The target was a DUF2190 family protein from Hyphomicrobiales.

Target sequence: MAVVTKYARSYKDPANVALPPAAFVEGRVRAITTGPIAVANGNDIGSVIYLGKIPSSAIILPMSTLYHSAITGLSDFDIGIARDGAVVDANVLADGLTLAAAGSKNVIAALATGSMGKRLYEVLGLANDPGCEYDLVGTFNAAATADGTIEAFILYAKK

Starting binder sequence: YYFLYYDNVKEIYEDEKEIFKLLIKFLLKNVKSEKKRNKILQLMNEFFQKLDQLYQKYKDKKFSEKIMLKYNDLIFYYFEKLQKIIQ

All structures and outcomes here were computed, with each effect judged by comparing predicted interfaces, and none was measured.

## Variant 1: L22E/N30H

The binder with L22E/N30H was predicted to bind more avidly than the starting design, and became the current lead. Both positions lay in helix 1. L22 had rested against target A18 and F153, and glutamate kept only F153. H30 retained the asparagine's contact with target Y67 and also hydrogen-bonded to target E151. That bond was a plausible source of the gain, but the mutations arrived together and the pose shifted, so neither could be credited alone.

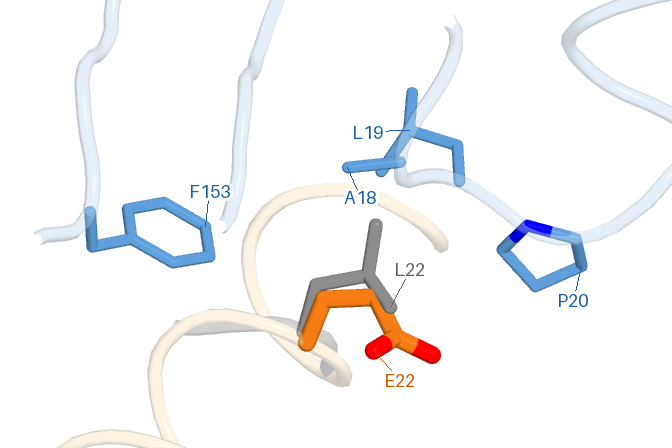
L22E near target A18, L19, P20 and F153, with the old side chain gray, the new one orange and target residues blue. Throughout, dashed lines are the polar contacts of just the one model drawn; the text follows the consensus of the predictions, so the two can differ.

## Variant 2: Q83F

In terms of predicted binding, Q83F made the binder far inferior to the current lead. Q83, in helix 3, had touched target P62 and M63 and hydrogen-bonded to the P62 backbone. Phenylalanine, unable to form that bond, kept only M63. Binder L23 and L82 also lost target M63, and F26 lost target T65, suggesting that the ring disturbed the surrounding packing.

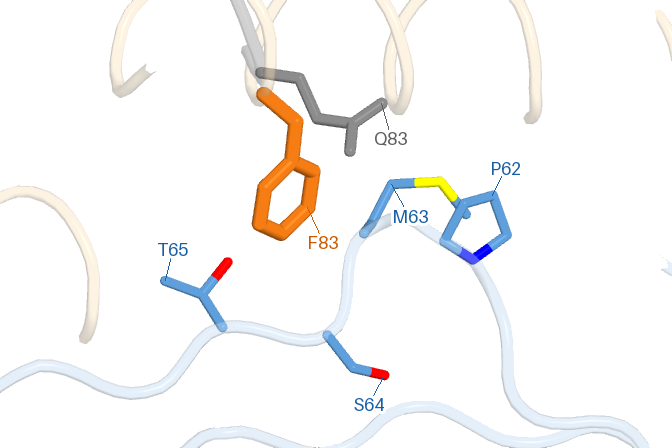
Q83F beside target P62, M63, S64 and T65.

## Variant 3: I86V

With I86V, predicted affinity increased relative to the current lead, and the mutation was carried forward. Near the end of helix 3, valine gave up the isoleucine's contacts with target M63 and T65 but kept the backbone hydrogen bond to target S104. The pose shifted, and new hydrogen bonds joined binder Q87 to the target backbone at P62 and S64, and binder Y6 to that at V29. The smaller side chain may have let the C-terminus settle closer.

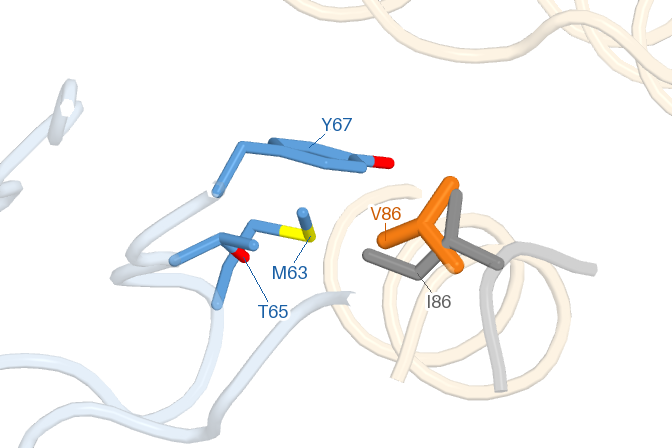
I86V with target M63, T65 and Y67.

## Variant 4: E11Y/Q83M

The E11Y/Q83M binder was expected to bind far less avidly than the current lead. In helix 1, E11 had formed a salt bridge with target R28, whereas the uncharged tyrosine found no lasting partner. Methionine at 83 held target M63 but lost P62, and binder L27 and L82 slipped off M63. Either mutation could have been responsible.

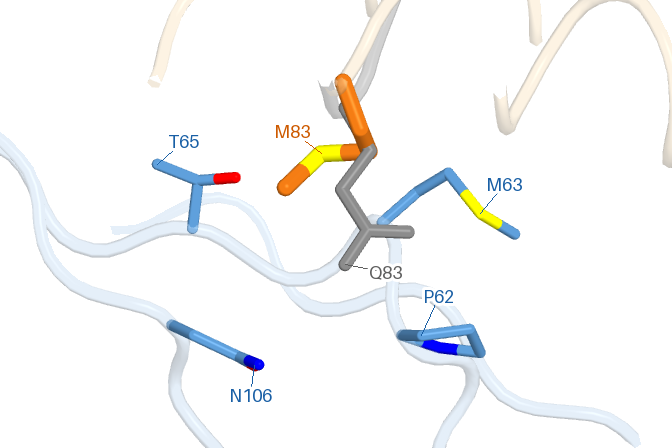
Q83M with target P62, M63, T65 and N106.

## Variant 5: Y5H

For modelled binding, Y5H left the binder on par with the current lead, which was retained. Y5, in the N-terminal loop, had lain against target E26 and shared a backbone hydrogen bond with target G27. Histidine only grazed target E26, G27 and R28, so the original contacts apparently contributed little.

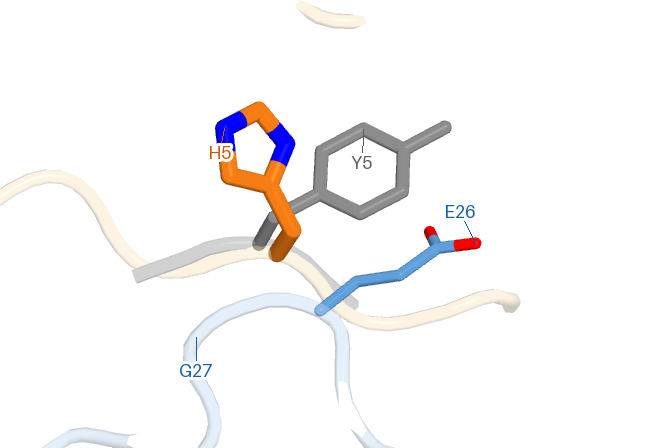
Y5H next to target E26 and G27.

## Variant 6: E11D/H30L

With E11D/H30L, computed affinity fell far below that of the current lead. Aspartate kept the charge at position 11 but, being shorter, no longer held target R28. Leucine at 30 still touched target Y67 but could not hydrogen-bond to target E151. The pose shifted, and binder L23 and L27 left target M63. Polar links had gone at both positions, so their costs could not be separated.

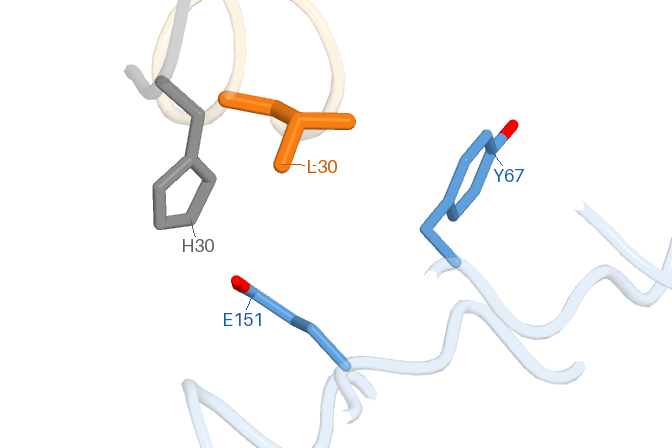
H30L near target Y67 and E151, with the old binder laid onto the new pose.

## Variant 7: Q83M/Q87N

The binder carrying Q83M/Q87N was predicted to bind much less avidly than the current lead. Methionine preserved the contacts of position 83 with target P62 and M63. The larger change was at the C-terminus, where Q87 had hydrogen-bonded to the target backbone at P62, M63 and S64, and to target T65 and N106. Asparagine merely brushed target S104 and N106, making this lost network the likelier cause.

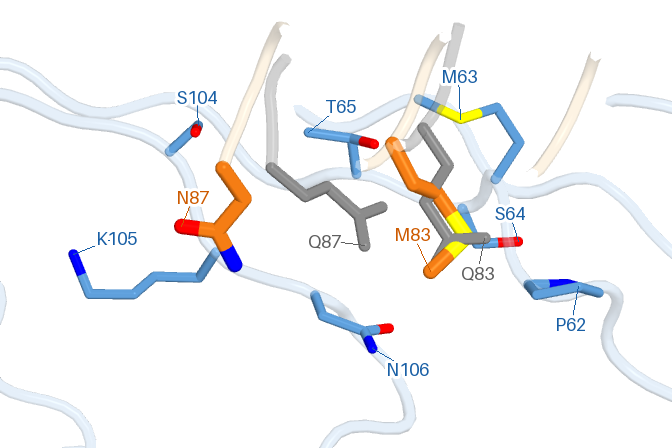
Q87N and Q83M with target P62, M63, S64, T65, S104, K105 and N106.

## Variant 8: K29R

In predicted binding, K29R put the binder level with the current lead and was not adopted. K29, in helix 1, had both leaned on target E151 and formed a salt bridge with it. Arginine lost the packing but kept the bridge, suggesting that the positive charge mattered more than the shape carrying it.

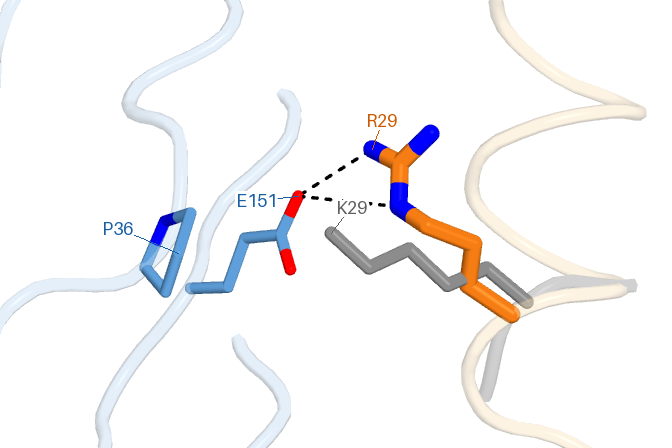
K29R near target P36 and E151.

## Variant 9: Q87N

With Q87N alone, predicted affinity dropped far below that of the current lead. The terminal hydrogen bonds vanished again, and binder F79 lost target L61. A new contact between binder V86 and target M63 did not compensate. Asparagine has the same amide as glutamine on a chain one methylene shorter, so reach was probably the problem. This mutation was enough to account for a large loss in variant 7 without Q83M.

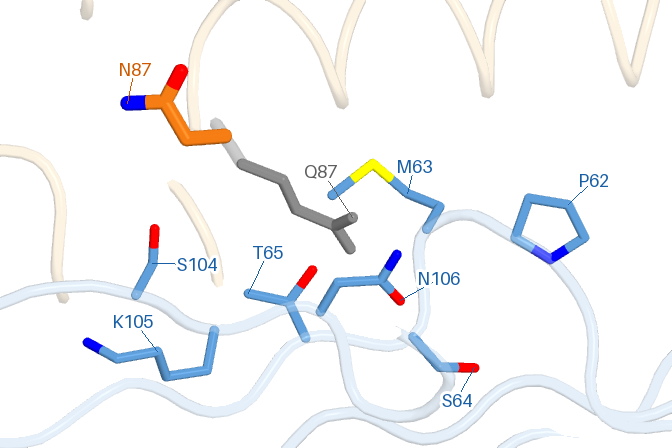
Q87N with target P62, M63, S64, T65, S104, K105 and N106.

## Variant 10: Y5K

The Y5K binder was expected to bind about as avidly as the current lead, which stayed in place. Lysine kept the backbone hydrogen bond with target G27 and exchanged target E26 for V25, which binder D7 now also touched. With tyrosine, histidine and lysine faring alike, this loop position seemed tolerant.

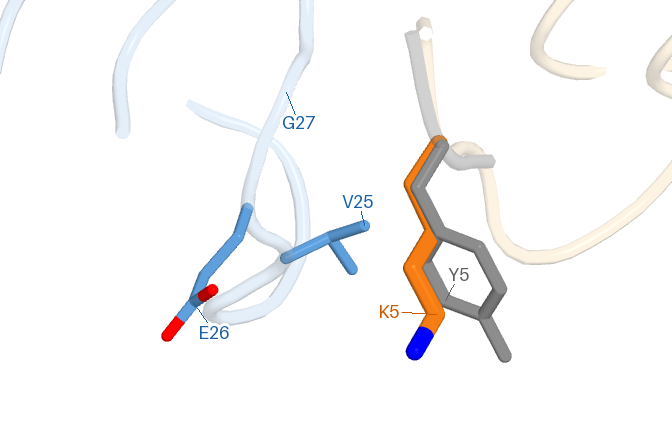
Y5K beside target V25, E26 and G27.

## Variant 11: F3H

As for modelled binding, F3H left the binder comparable to the current lead and was not kept. F3, also in the N-terminal loop, had only skimmed target G27. Histidine settled against target E26, and binder Y5 picked up target F24. Extra contacts along this edge evidently added little.

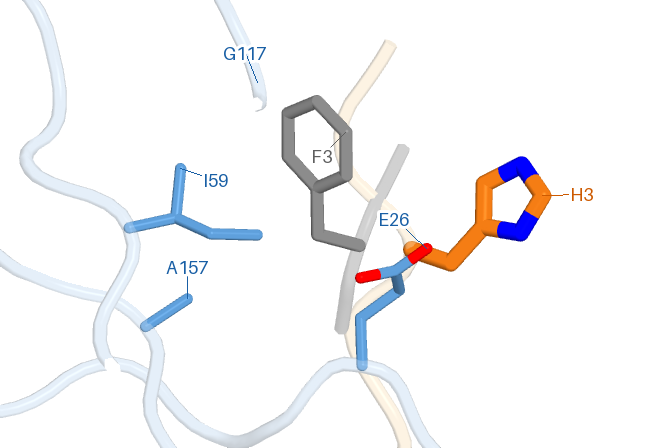
F3H with target E26, I59, G117 and A157.

## Variant 12: L82A

With L82A, the computed outcome was far worse than for the current lead. L82, in helix 3, had packed against target M63, and with alanine the binder could not be placed reliably. No new contacts could therefore be read. Removing most of the leucine may have opened a gap beside M63 or weakened the packing of the binder's own helices.

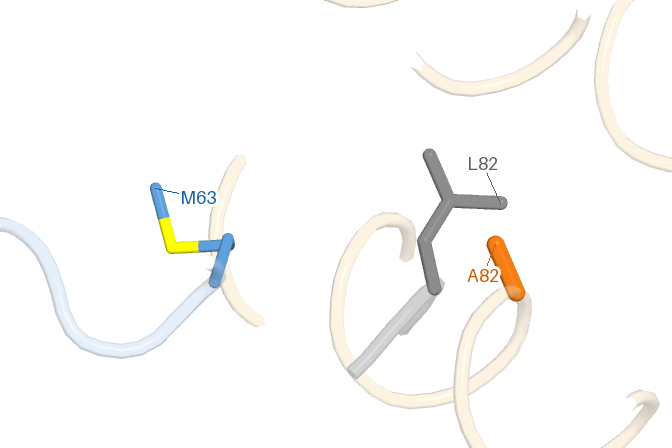
L82A next to target M63.

## Variant 13: L27F

The binder with L27F was predicted to bind less avidly than the current lead. In helix 1, leucine had touched target M63, while phenylalanine also reached target T65 and Y67. However, binder Q87 lost its hydrogen bond to target N106, and binder Y6 its bond to the target V29 backbone. The ring may have gained its wider footprint at the expense of the fit elsewhere.

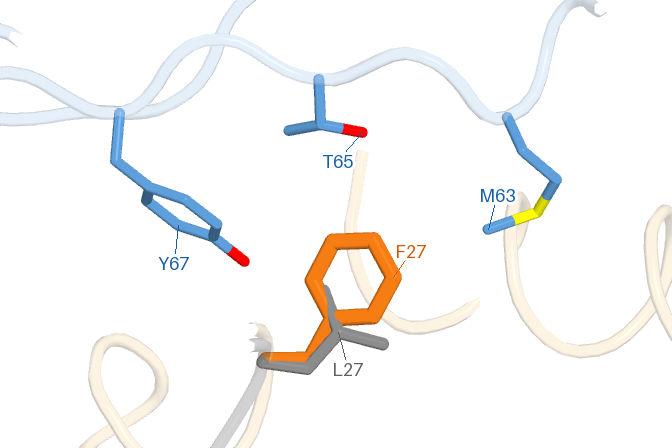
L27F against target M63, T65 and Y67.

## Variant 14: L23T/Q83I

In terms of expected binding, L23T/Q83I made the binder much inferior to the current lead. L23, in helix 1, had contacted target M63 and F153, and Q83 had contacted target P62 and M63. The variant yielded no trustworthy binding arrangement. Both replacements are shorter and β-branched, which could have spoiled the fit around M63 or strained the helices, but their effects were not isolated.

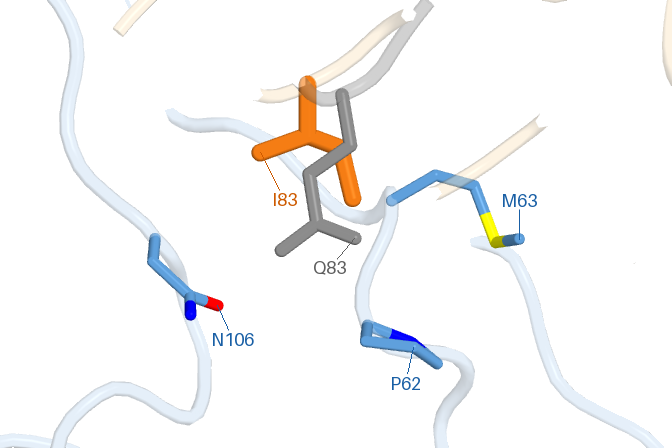
Q83I with target P62, M63 and N106.

## Variant 15: L23Y/K29A

With L23Y/K29A, predicted affinity decreased sharply relative to the current lead. Tyrosine at 23 kept target F153 but lost M63, and alanine at 29 abolished the salt bridge with target E151. The pose shifted, taking binder L27 off target M63 and F76 off target L61. A bulky, hydroxyl-bearing ring in a nonpolar patch and the missing charge were both plausible causes.

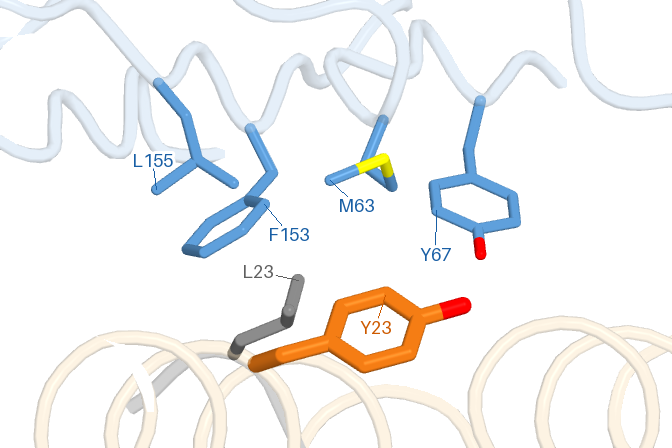
L23Y among target M63, Y67, F153 and L155.

## Variant 16: Y6G

The Y6G binder was predicted to bind more avidly than the current lead, and replaced it. In the N-terminal loop, Y6 had lain against target R28 and hydrogen-bonded to the target V29 backbone. Glycine made no persistent contact, and binder E11 lost its salt bridge with R28. In exchange, binder M68 in helix 3 reached target E26 and R28, and binder L27 gained target Y67. Removing the ring may have made room for helix 3. The gain also suggested that the Y6 and E11 bonds, lost in several poorer variants, were not essential.

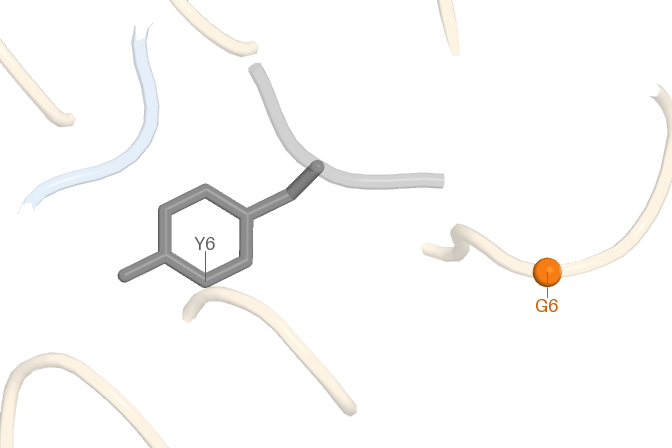
Y6G, with the old binder laid onto the new pose and no target residue near enough to be drawn.

## The resulting design and the target's preferences

The best design combined Y6G/L22E/N30H/I86V. It had a confidently modelled interface and was predicted to bind far better than the starting binder.

Final sequence: YYFLYGDNVKEIYEDEKEIFKELIKFLLKHVKSEKKRNKILQLMNEFFQKLDQLYQKYKDKKFSEKIMLKYNDLIFYYFEKLQKIVQ

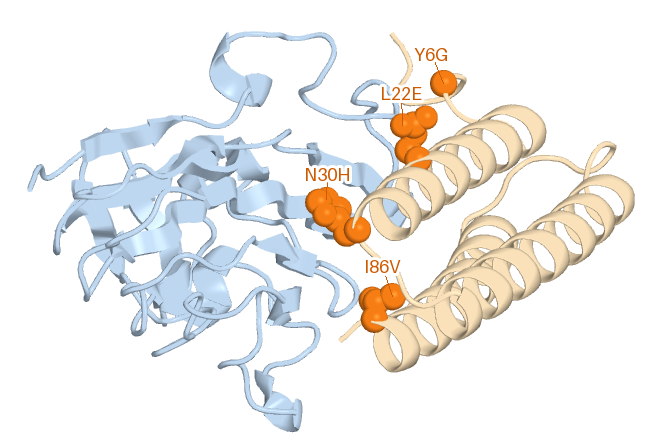
The whole final complex, with the target pale blue, the binder pale orange and side chains that differ from the start as orange spheres.

The predictions favored a closely fitted nonpolar center over target V29, L61, M63, F153 and L155, supplied by binder I19, L23, F26, L27, F76, F79 and L82. Leucine was preferred at 27 and 82. It also appeared suitable at 23, although that position was only changed alongside others.

Around this center, they favored polar side chains with enough reach. Glutamine at 87 bonded to the target's P62–T65 stretch and N106, with the smaller valine beside it at 86, and no variant replacing Q83 matched the lead. Target E151 was served by lysine or arginine at 29 and histidine at 30, and target R28 by binder D7 and D15. In the N-terminal loop, positions 3 and 5 were tolerant, while glycine was favored over tyrosine at 6.

The changes to avoid, according to these predictions, were shortening Q87, cutting back L82, and crowding target M63 with aromatic rings at 27 or 83.